Designing an antibody Fv against a cytosolic protein from Tumebacillus

The chemical problem at this site is that charged and nonpolar groups lie close together, much of the surface on loops. A binder has to cover the nonpolar parts without burying a charge unpartnered. The target is a cytosolic protein from Tumebacillus, possibly just one domain of it. All structures and outcomes here are computed, and none has been tested by experiment.

Target sequence: MPRHIYNESYEECRSRFVTLVTDYCQYDLVVNYTSHFYGKALILHVQTKRFGVFDIHEVRDLQLLCDKLGIANLEDAQIVSDYLEDVMPTVYKTHEI

Starting Fv: VH: QVQLLESGAVLARPGTSVKISCKASGFSVANYAVHWVKQRPGQGLEWIGGNDLFFDEIMYDPKFQGRVTITADTSTSTVFMELSSLRSEDTAVYYCARARVSGFAYWGQGTLVTVSS VL: DIQMTQSPSSLSASVGDRVTITCKASQDIDEYLSWYQQKPEKAPKSLIYYADRLADGVPSRFSGSGSGTDYTLTISSLQPEDFATYYCLQADSNPLTFGGGTKVEIK

Predicted starting complex, target first:
């Protein structure tokens, strides 16, 4: 088929860049708030180049965090989870994260 | 540890203004929204407004629009609420609170404002 | 504005009783609801957020449930330190609105 671009859109959005340091390792995370994911946050783990799309329930699932983001162990996943829960969309539907 | 420390009690005359501060420790007000809640003596809780510097969004309950201004100083991690044209029904305790999904996780100790007629 | 109808406005119960407090929203609030405990001359304390999530340091006898417009706070076995006023809050839509409160008195 001759189409090289099937869909394209533009969005200005906000991102958080955070470094979390544990007794085990360092995690550089990007948390992107985009309307494309219906109130979820796009989360990237820079060191592993893994990412996922998470809602408030999913960021509390430690095994899911390990599986999707490549977190080293459950102790570190808890630290990541605690941070993510605090930065998930706090109020109002207006930001569609 | 997250803490919110509010300025001291205020006695004010009708028609004047009051400015209350809320100093945050354990987090940056640039990254987490702080809101204000009013409670008149013996009454329930009433949301006033909030300032979310991360999303560049300020919201006020329409009942307070035009009389309230919520500002922040990121260098001192302090949020301010100024209420103008004071009247007797503004006598209340004013709480600052840090937002969390669906509500407020951390609260200041409250600032009593008394407006004497 | 979303109206939050909290009931009952007051109740009396004995130590060990199961206590249930309800909040009904005038429209679907998608579980953006929290519960607070307030004792006299003290700031409110967070108990439950996002409808059913227990806040840090809150005893497990407190629980939240509900969806859509109907939400419930339950205290499974009332303790003497639980006498207080309880409030719900919706954070789905601006303006944020509290329920009218429920005063719980221990017999």
């Amino acid at each position: 088929m001759p189409r090289h671009i099937y869909n394209e859109s533009y969005e200005e959005c906000r991102s958080r860049f955070v470094t979390l340091v544990t007794d085990y390792c360092q995690y550089d995370l990007v948390v992107n708030y985009t309307s494309h994911f219906y109130g979820k946050a796009l989360i990237l783990h820079v060191q592993t180049k893994r990412f996922g799309v998470f809602d408030i329930h999913e960021v509390r699932d430690l095994q899911l965090l390990c599986d999707k983001l490549g977190i080293a162990n459950l102790e570190d996943a808890q630290i990541v989870s605690d941070y993510l829960e605090d930065v998930m969309p706090t109020v109002y539907k207006t930001h569609e994260i | 540890q997250v803490q919110l420390l509010e300025s001291g009690a205020v006695l004010a005359r009708p028609g004047t203004s009051v400015k209350i501060s809320c100093k945050a420790s354990g987090f940056s007000v640039a990254n987490y929204a702080v809101h204000w809640v009013k409670q008149r003596p013996g009454q329930g809780l009433e949301w006033i407004g909030g300032n979310d510097l991360f999303f560049d969004e300020i919201m006020y309950d329409p009942k307070f629009q035009g009389r309230v201004t919520i500002t922040a100083d990121t260098s001192t991690s302090t949020v301010f609420m100024e209420l103008s044209s004071l009247r007797s029904e503004d006598t209340a305790v004013y709480y600052c609170a840090r937002a969390r999904v669906s509500g407020f996780a951390y609260w200041g100790q409250g600032t009593l404002v008394t407006v004497s007629s | 504005d979303i109206q939050m109808t909290q009931s009952p406005s007051s109740l009396s119960a004995s130590v060990g009783d199961r206590v249930t407090i309800t909040c009904k929203a005038s429209q679907d609030i998608d579980e953006y609801l929290s519960w607070y405990q307030q004792k006299p001359e003290k700031a409110p304390k967070s108990l439950i957020y996002y409808a059913d999530r227990l806040a840090d340091g809150v005893p497990s006898r407190f629980s939240g449930s509900g969806s859509g417009t109907d939400y419930t706070l339950t205290i499974s076995s009332l303790q003497p330190e639980d006498f207080a006023t309880y409030y719900c809050l919706q954070a789905d839509s601006n303006p944020l609105t509290f329920g009218g409160g429920t005063k719980v008195e221990i017999k």

Numbering runs sequentially along each chain and follows no antibody scheme. The site includes a strand region around Arg14, Arg16 and Tyr33, a patch at Ile56 and His57, the helical acids Glu85 and Asp86, and a loop from Met88 to His95. Each round mutates the parent sequence, meaning the best design so far.

Round 1. Light-chain Tyr50, in CDR-L2, rests against target Ile56 and His57 and is mutated to Val. With valine introduced, predicted affinity rises, and this becomes the parent sequence. Val50 keeps only the Ile56 contact, but light-chain Tyr32 now reaches Ile56 too, light-chain Arg53 hydrogen-bonds to its backbone, and heavy-chain Val101 meets target Met88. Removing the ring probably lets these neighbors settle closer.

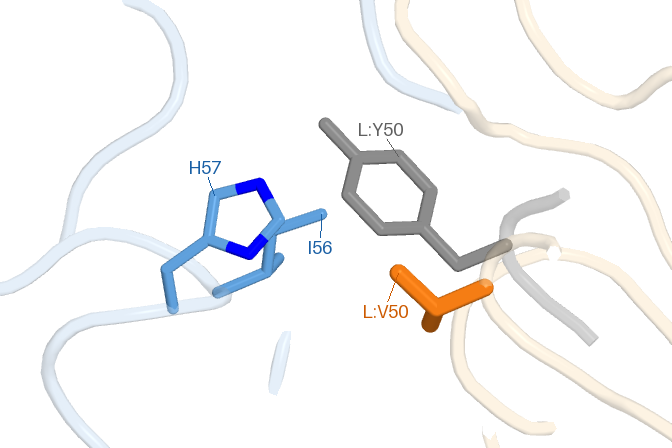
Light-chain Tyr50 to Val beside target Ile56 and His57, with the old side chain gray, the new one orange and target residues blue. Dashes in these pictures mark polar contacts in a single prediction; a bond that most other predictions lack is treated as absent in the text.

Round 2. Light-chain Tyr32 to Leu replaces a CDR-L1 ring that spans target Ile56, Thr90, Val91 and Tyr92. The model suggests that this leaves affinity lower than before. Leucine reaches only Ile56, and heavy-chain Arg100 loses its hydrogen bond to Thr90. An aliphatic side chain apparently cannot cover both patch and loop.

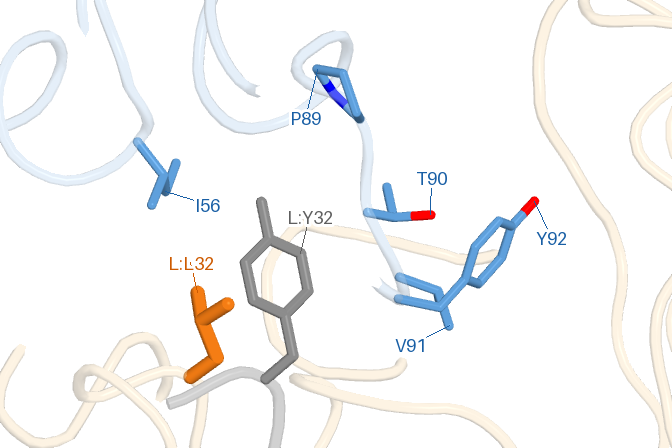
Light-chain Tyr32 to Leu, with target Ile56 and Pro89 through Tyr92.

Round 3. Heavy-chain Arg98 to Tyr alters a CDR-H3 residue that forms a salt bridge with target Asp86. Against the parent sequence, the variant's predicted affinity is far lower. The model cannot place the binder with confidence, so there are no new contacts to read, but the missing positive charge is a likely cause.

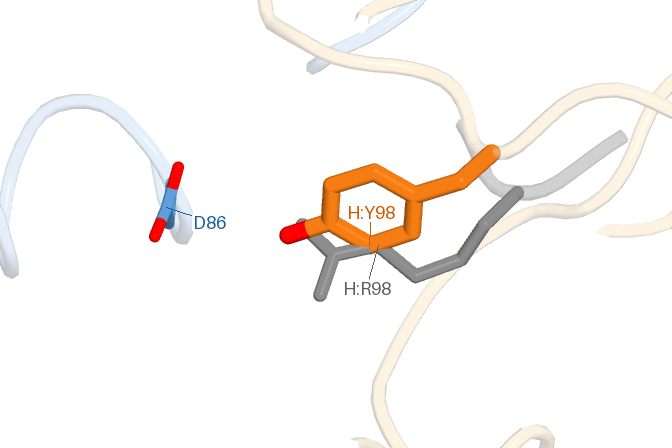
Heavy-chain Arg98 to Tyr, with target Asp86.

Round 4. Light-chain Tyr49, a framework residue that lies against target Glu85 and hydrogen-bonds to it, is mutated to Gln. Predicted affinity holds steady, and the parent sequence stays. Glutamine makes no lasting contact and the binder shifts, bringing heavy-chain His35 and Met59 onto target Tyr92 and heavy-chain Arg100 to Asp86. These gains may offset the losses.

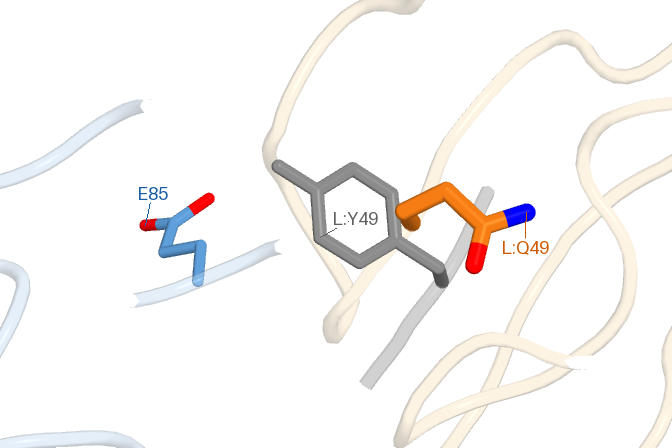
Light-chain Tyr49 to Gln, with target Glu85.

Round 5. Heavy-chain Glu57 to Asn changes a CDR-H2 residue that only grazes target His95. The model puts affinity lower than before. Asparagine finds no stable partner, and some contacts with target Thr90, Val91 and Tyr92 disappear. The acid's length or charge may help, though so slight a contact hardly explains the result.

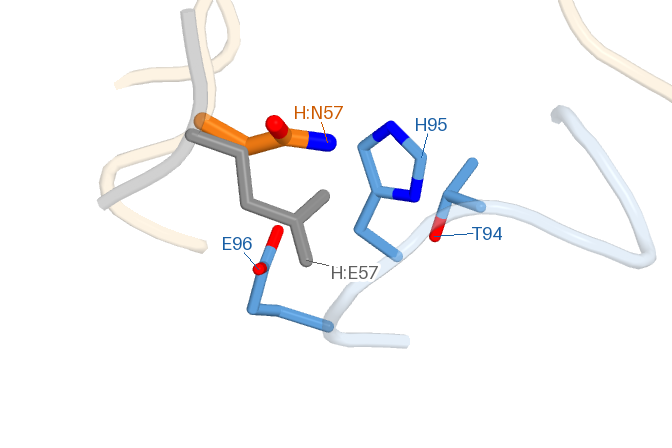
Heavy-chain Glu57 to Asn, with target Thr94, His95 and Glu96.

Round 6. Heavy-chain Val101, which sits against target Met88 from CDR-H3, is mutated to Leu. This variant's computed affinity is below the parent's. Leucine contacts Ile56 and Glu85, and its backbone hydrogen-bonds to Thr90, while heavy-chain Ser102 loses its backbone pairing with that residue. The longer side chain seems to push CDR-H3 out of register.

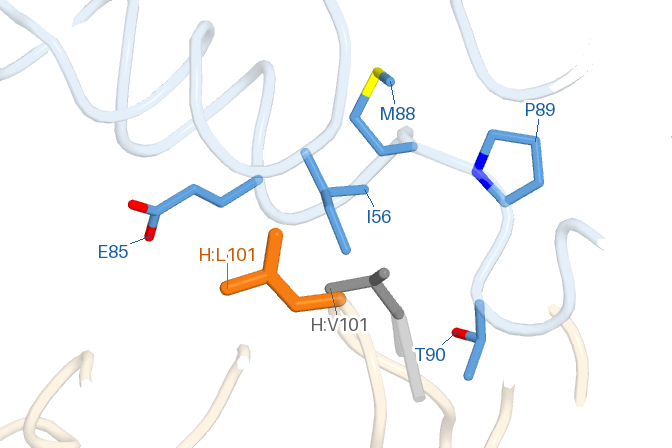
Heavy-chain Val101 to Leu, with target Ile56, Glu85, Met88 and Thr90.

Round 7. Heavy-chain Val101 to Phe puts a ring in place of the same valine beside target Met88. With phenylalanine there, predicted affinity falls sharply. No reliable binding arrangement emerges. Taken with leucine, this suggests little room for anything larger than valine.

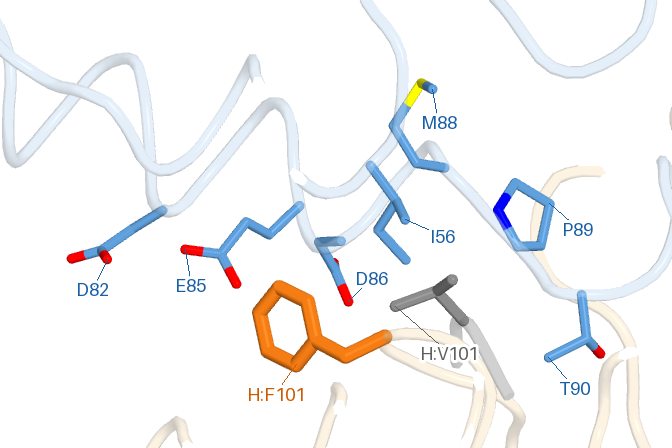
Heavy-chain Val101 to Phe, with target Ile56, Glu85, Asp86 and Met88 through Thr90.

Round 8. Light-chain Asp30, lying against target Tyr92 in CDR-L1, is mutated to Asn. The model suggests higher affinity than before, and the mutation is carried forward. Asparagine makes the same contact and nothing else changes, so contacts alone do not explain the gain. A neutral amide may simply cost less to desolvate beside an aromatic ring.

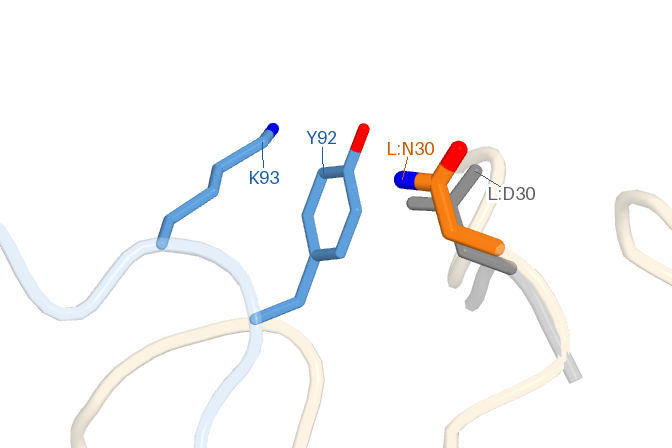
Light-chain Asp30 to Asn, with target Tyr92 and Lys93.

Round 9. Light-chain Tyr32 to Arg again replaces the ring covering target Ile56, Thr90, Val91 and Tyr92. Relative to the parent sequence, predicted affinity is much lower. Arginine retains Ile56 and Tyr92 but forms no salt bridge, and light-chain Asn30 and Glu31 lose their hold on target Tyr92 and His57. Like leucine it covers less surface, and it probably adds the cost of an unpaired charge.

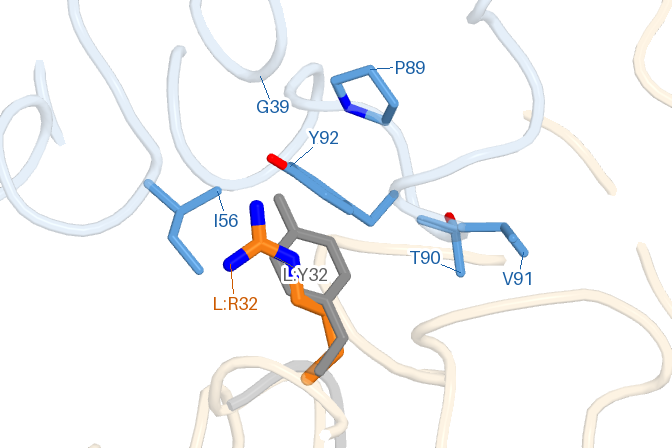
Light-chain Tyr32 to Arg, with target Gly39, Ile56 and Pro89 through Tyr92.

Round 10. Heavy-chain Arg98 to Asn puts a short amide where arginine pairs with target Asp86. With this mutation, computed affinity drops steeply. As with tyrosine, the binder has no well-defined placement. Two very different neutral replacements behave alike, which points to the salt bridge as an anchor, although arginine could also be supporting the shape of CDR-H3.

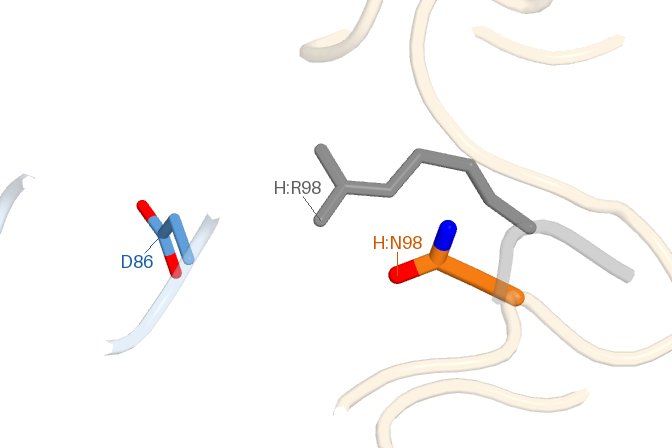
Heavy-chain Arg98 to Asn, with target Asp86.

Round 11. Heavy-chain Phe54, in CDR-H2, lies across target Arg14, Ser15, Arg16 and Tyr33, hydrogen-bonding to Arg14 through its backbone, and is mutated to Ile. The model places affinity higher than before, and Ile54 joins the parent sequence. It pairs backbone to backbone with Arg14 and touches Tyr33, Pro89 and Thr94, while heavy-chain Leu53 gains its own hydrogen bond to Arg14. The smaller side chain likely lets the loop fit the strand better.

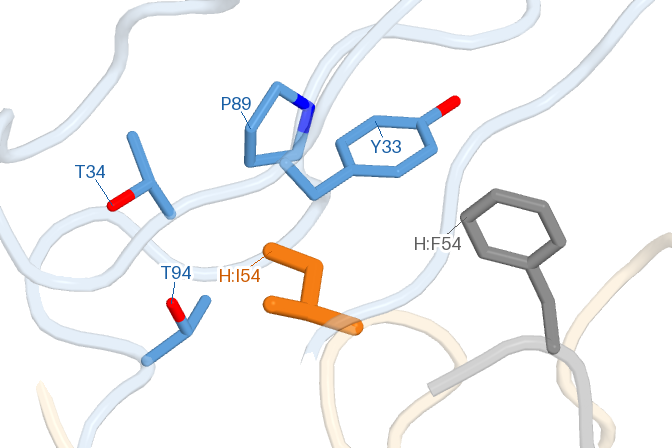
Heavy-chain Phe54 to Ile, with the old binder laid onto the new pose, near target Tyr33, Pro89 and Thr94.

Round 12. Heavy-chain Asp52 to Arg reverses a CDR-H2 charge that just brushes target Thr94. The variant's predicted affinity is below that of the parent sequence. Arginine reaches Glu96 without forming a salt bridge, while heavy-chain Ile54 leaves Pro89 and heavy-chain Tyr32 loses its hydrogen bond to Asp86. The long side chain may disturb how the heavy chain sits.

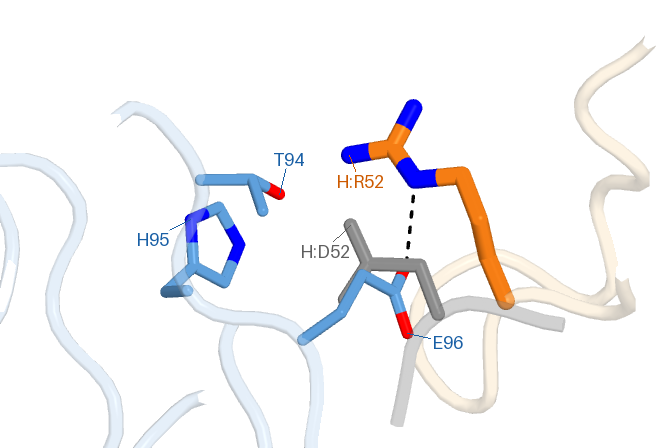
Heavy-chain Asp52 to Arg, with target Thr94, His95 and Glu96.

Round 13. Heavy-chain Gly103, in marginal contact with target Thr90 from CDR-H3, is mutated to Ile. With isoleucine introduced, predicted affinity falls a long way. The side chain finds no steady partner on the target, and heavy-chain Ile54 loses its backbone pairing with Arg14. The effect is probably indirect, since glycine permits backbone angles and tight packing that a branched residue does not.

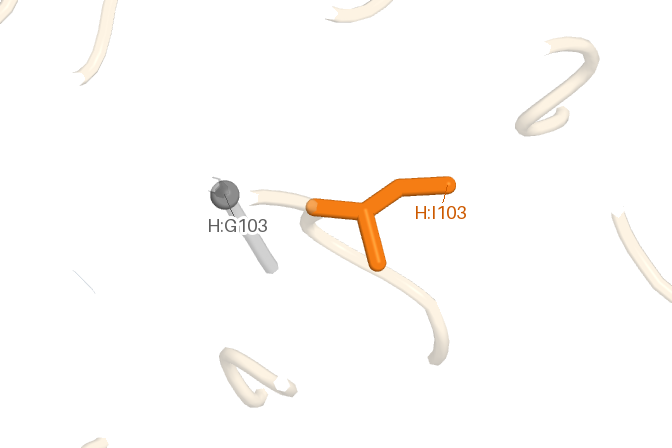
Heavy-chain Gly103 to Ile, with no target residue close enough to be drawn.

Round 14. Heavy-chain Tyr32 to Arg replaces a CDR-H1 ring that hydrogen-bonds to target Asp86 and rests on Asp86 and Val87. The model suggests that this raises affinity, and it becomes the parent sequence. Arg32 forms a salt bridge with Asp86, alongside heavy-chain Arg98, and heavy-chain Arg100 regains its hydrogen bond to Thr90. The new pairing evidently outweighs any repulsion from nearby target Arg16.

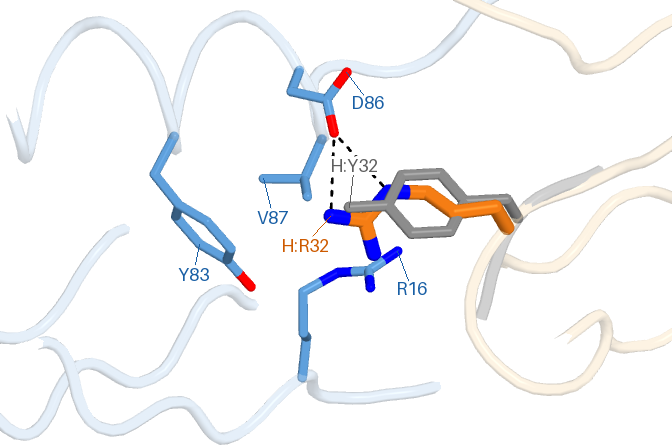
Heavy-chain Tyr32 to Arg, with target Arg16, Tyr83, Asp86 and Val87.

Round 15. Heavy-chain Ile54, paired with the backbone of target Arg14 and touching Tyr33 and Pro89, is mutated to Asp. Compared with the parent sequence, predicted affinity is similar, so isoleucine stays. Aspartate gives up Pro89 but keeps Tyr33 and the backbone pairing. That hydrogen bond thus appears to matter more than a nonpolar side chain.

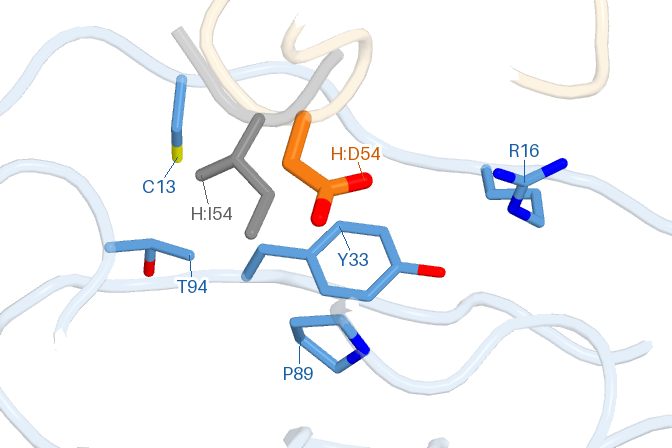
Heavy-chain Ile54 to Asp, with target Cys13, Arg16, Tyr33, Pro89 and Thr94.

Round 16. Heavy-chain Ile54 to Phe restores the starting residue, replacing the isoleucine that meets target Arg14, Tyr33 and Pro89. With the ring back, predicted affinity falls. Phenylalanine spreads over Arg14 through Arg16 and Tyr33, its hydrogen bond to Arg14 is no longer between two backbones, and heavy-chain Phe55 leaves Cys13 and Ser35. Broader contact seems to come at the expense of the fit that isoleucine and aspartate share.

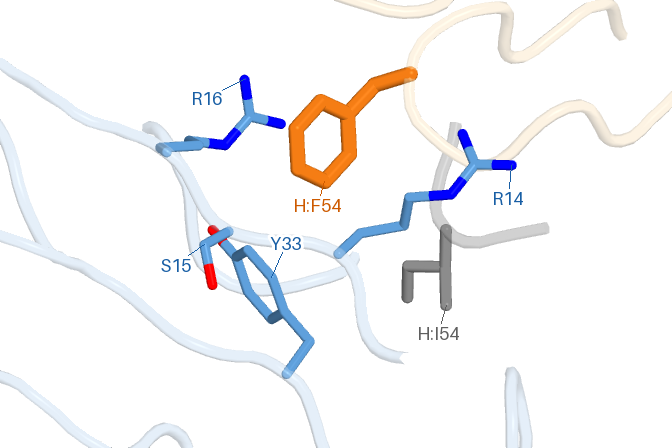
Heavy-chain Ile54 to Phe, with the old binder laid onto the new pose, near target Arg14, Ser15, Arg16 and Tyr33.

Round 17. Light-chain Val50 to Ile adds one carbon to a side chain resting on target Ile56. The model leaves affinity about where it was, and valine is retained. Isoleucine touches the same residue, while heavy-chain Val101 moves from Met88 to Ile56 and light-chain Tyr32 leaves Ile56. Either branched aliphatic residue seems to suit this spot.

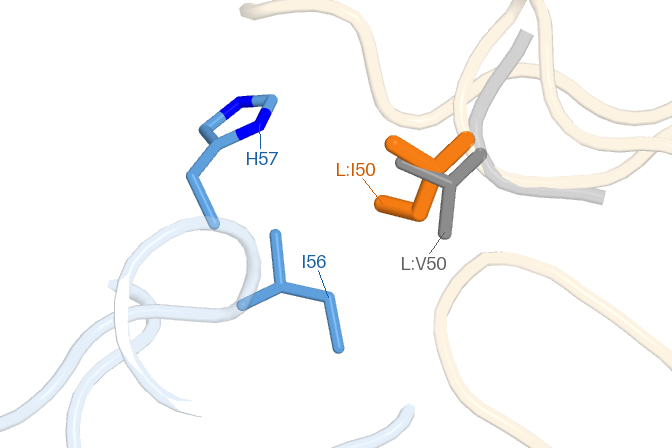
Light-chain Val50 to Ile, with target Ile56 and His57.

The best design is the one from round 14, carrying light-chain Tyr50 to Val and Asp30 to Asn, and heavy-chain Phe54 to Ile and Tyr32 to Arg. Its predicted affinity is far above the starting design's, and its interface is modelled with confidence.

Final Fv: VH: QVQLLESGAVLARPGTSVKISCKASGFSVANRAVHWVKQRPGQGLEWIGGNDLIFDEIMYDPKFQGRVTITADTSTSTVFMELSSLRSEDTAVYYCARARVSGFAYWGQGTLVTVSS VL: DIQMTQSPSSLSASVGDRVTITCKASQDINEYLSWYQQKPEKAPKSLIYVADRLADGVPSRFSGSGSGTDYTLTISSLQPEDFATYYCLQADSNPLTFGGGTKVEIK

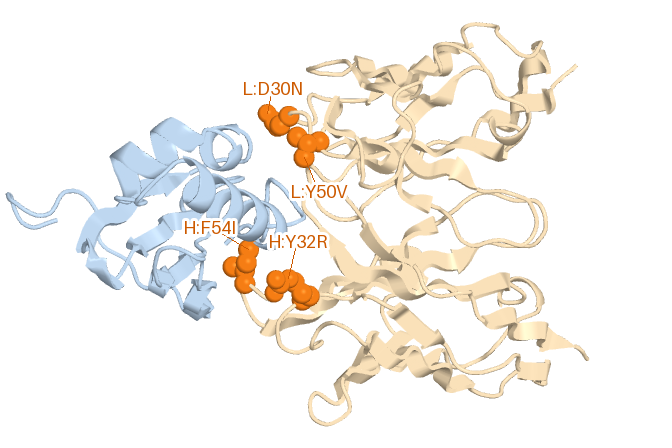
The final complex, with the target pale blue, the binder pale orange and the side chains that differ from the start as orange spheres.

What the predictions favor for this target is, first, positive charge at its Asp86, supplied by arginines at heavy-chain 98 and 32. Its Thr90 to Tyr92 loop wants a broad ring at light-chain 32 and a neutral amide over an acid at light-chain 30. Heavy-chain Ser102 and light-chain Ala91 and Asp92 also hold that loop through backbone hydrogen bonds, though they were never varied.

Elsewhere the predictions favor compact side chains: valine or isoleucine at light-chain 50 against target Ile56, valine at heavy-chain 101 by Met88, and isoleucine or aspartate at heavy-chain 54, where the backbone pairs with Arg14. Light-chain 49 tolerates glutamine, whereas heavy-chain Asp52, Glu57 and Gly103 are best kept despite their modest contacts. The changes to avoid are aromatic bulk at the compact positions, arginine where it finds no salt bridge, and any loss of heavy-chain Arg98.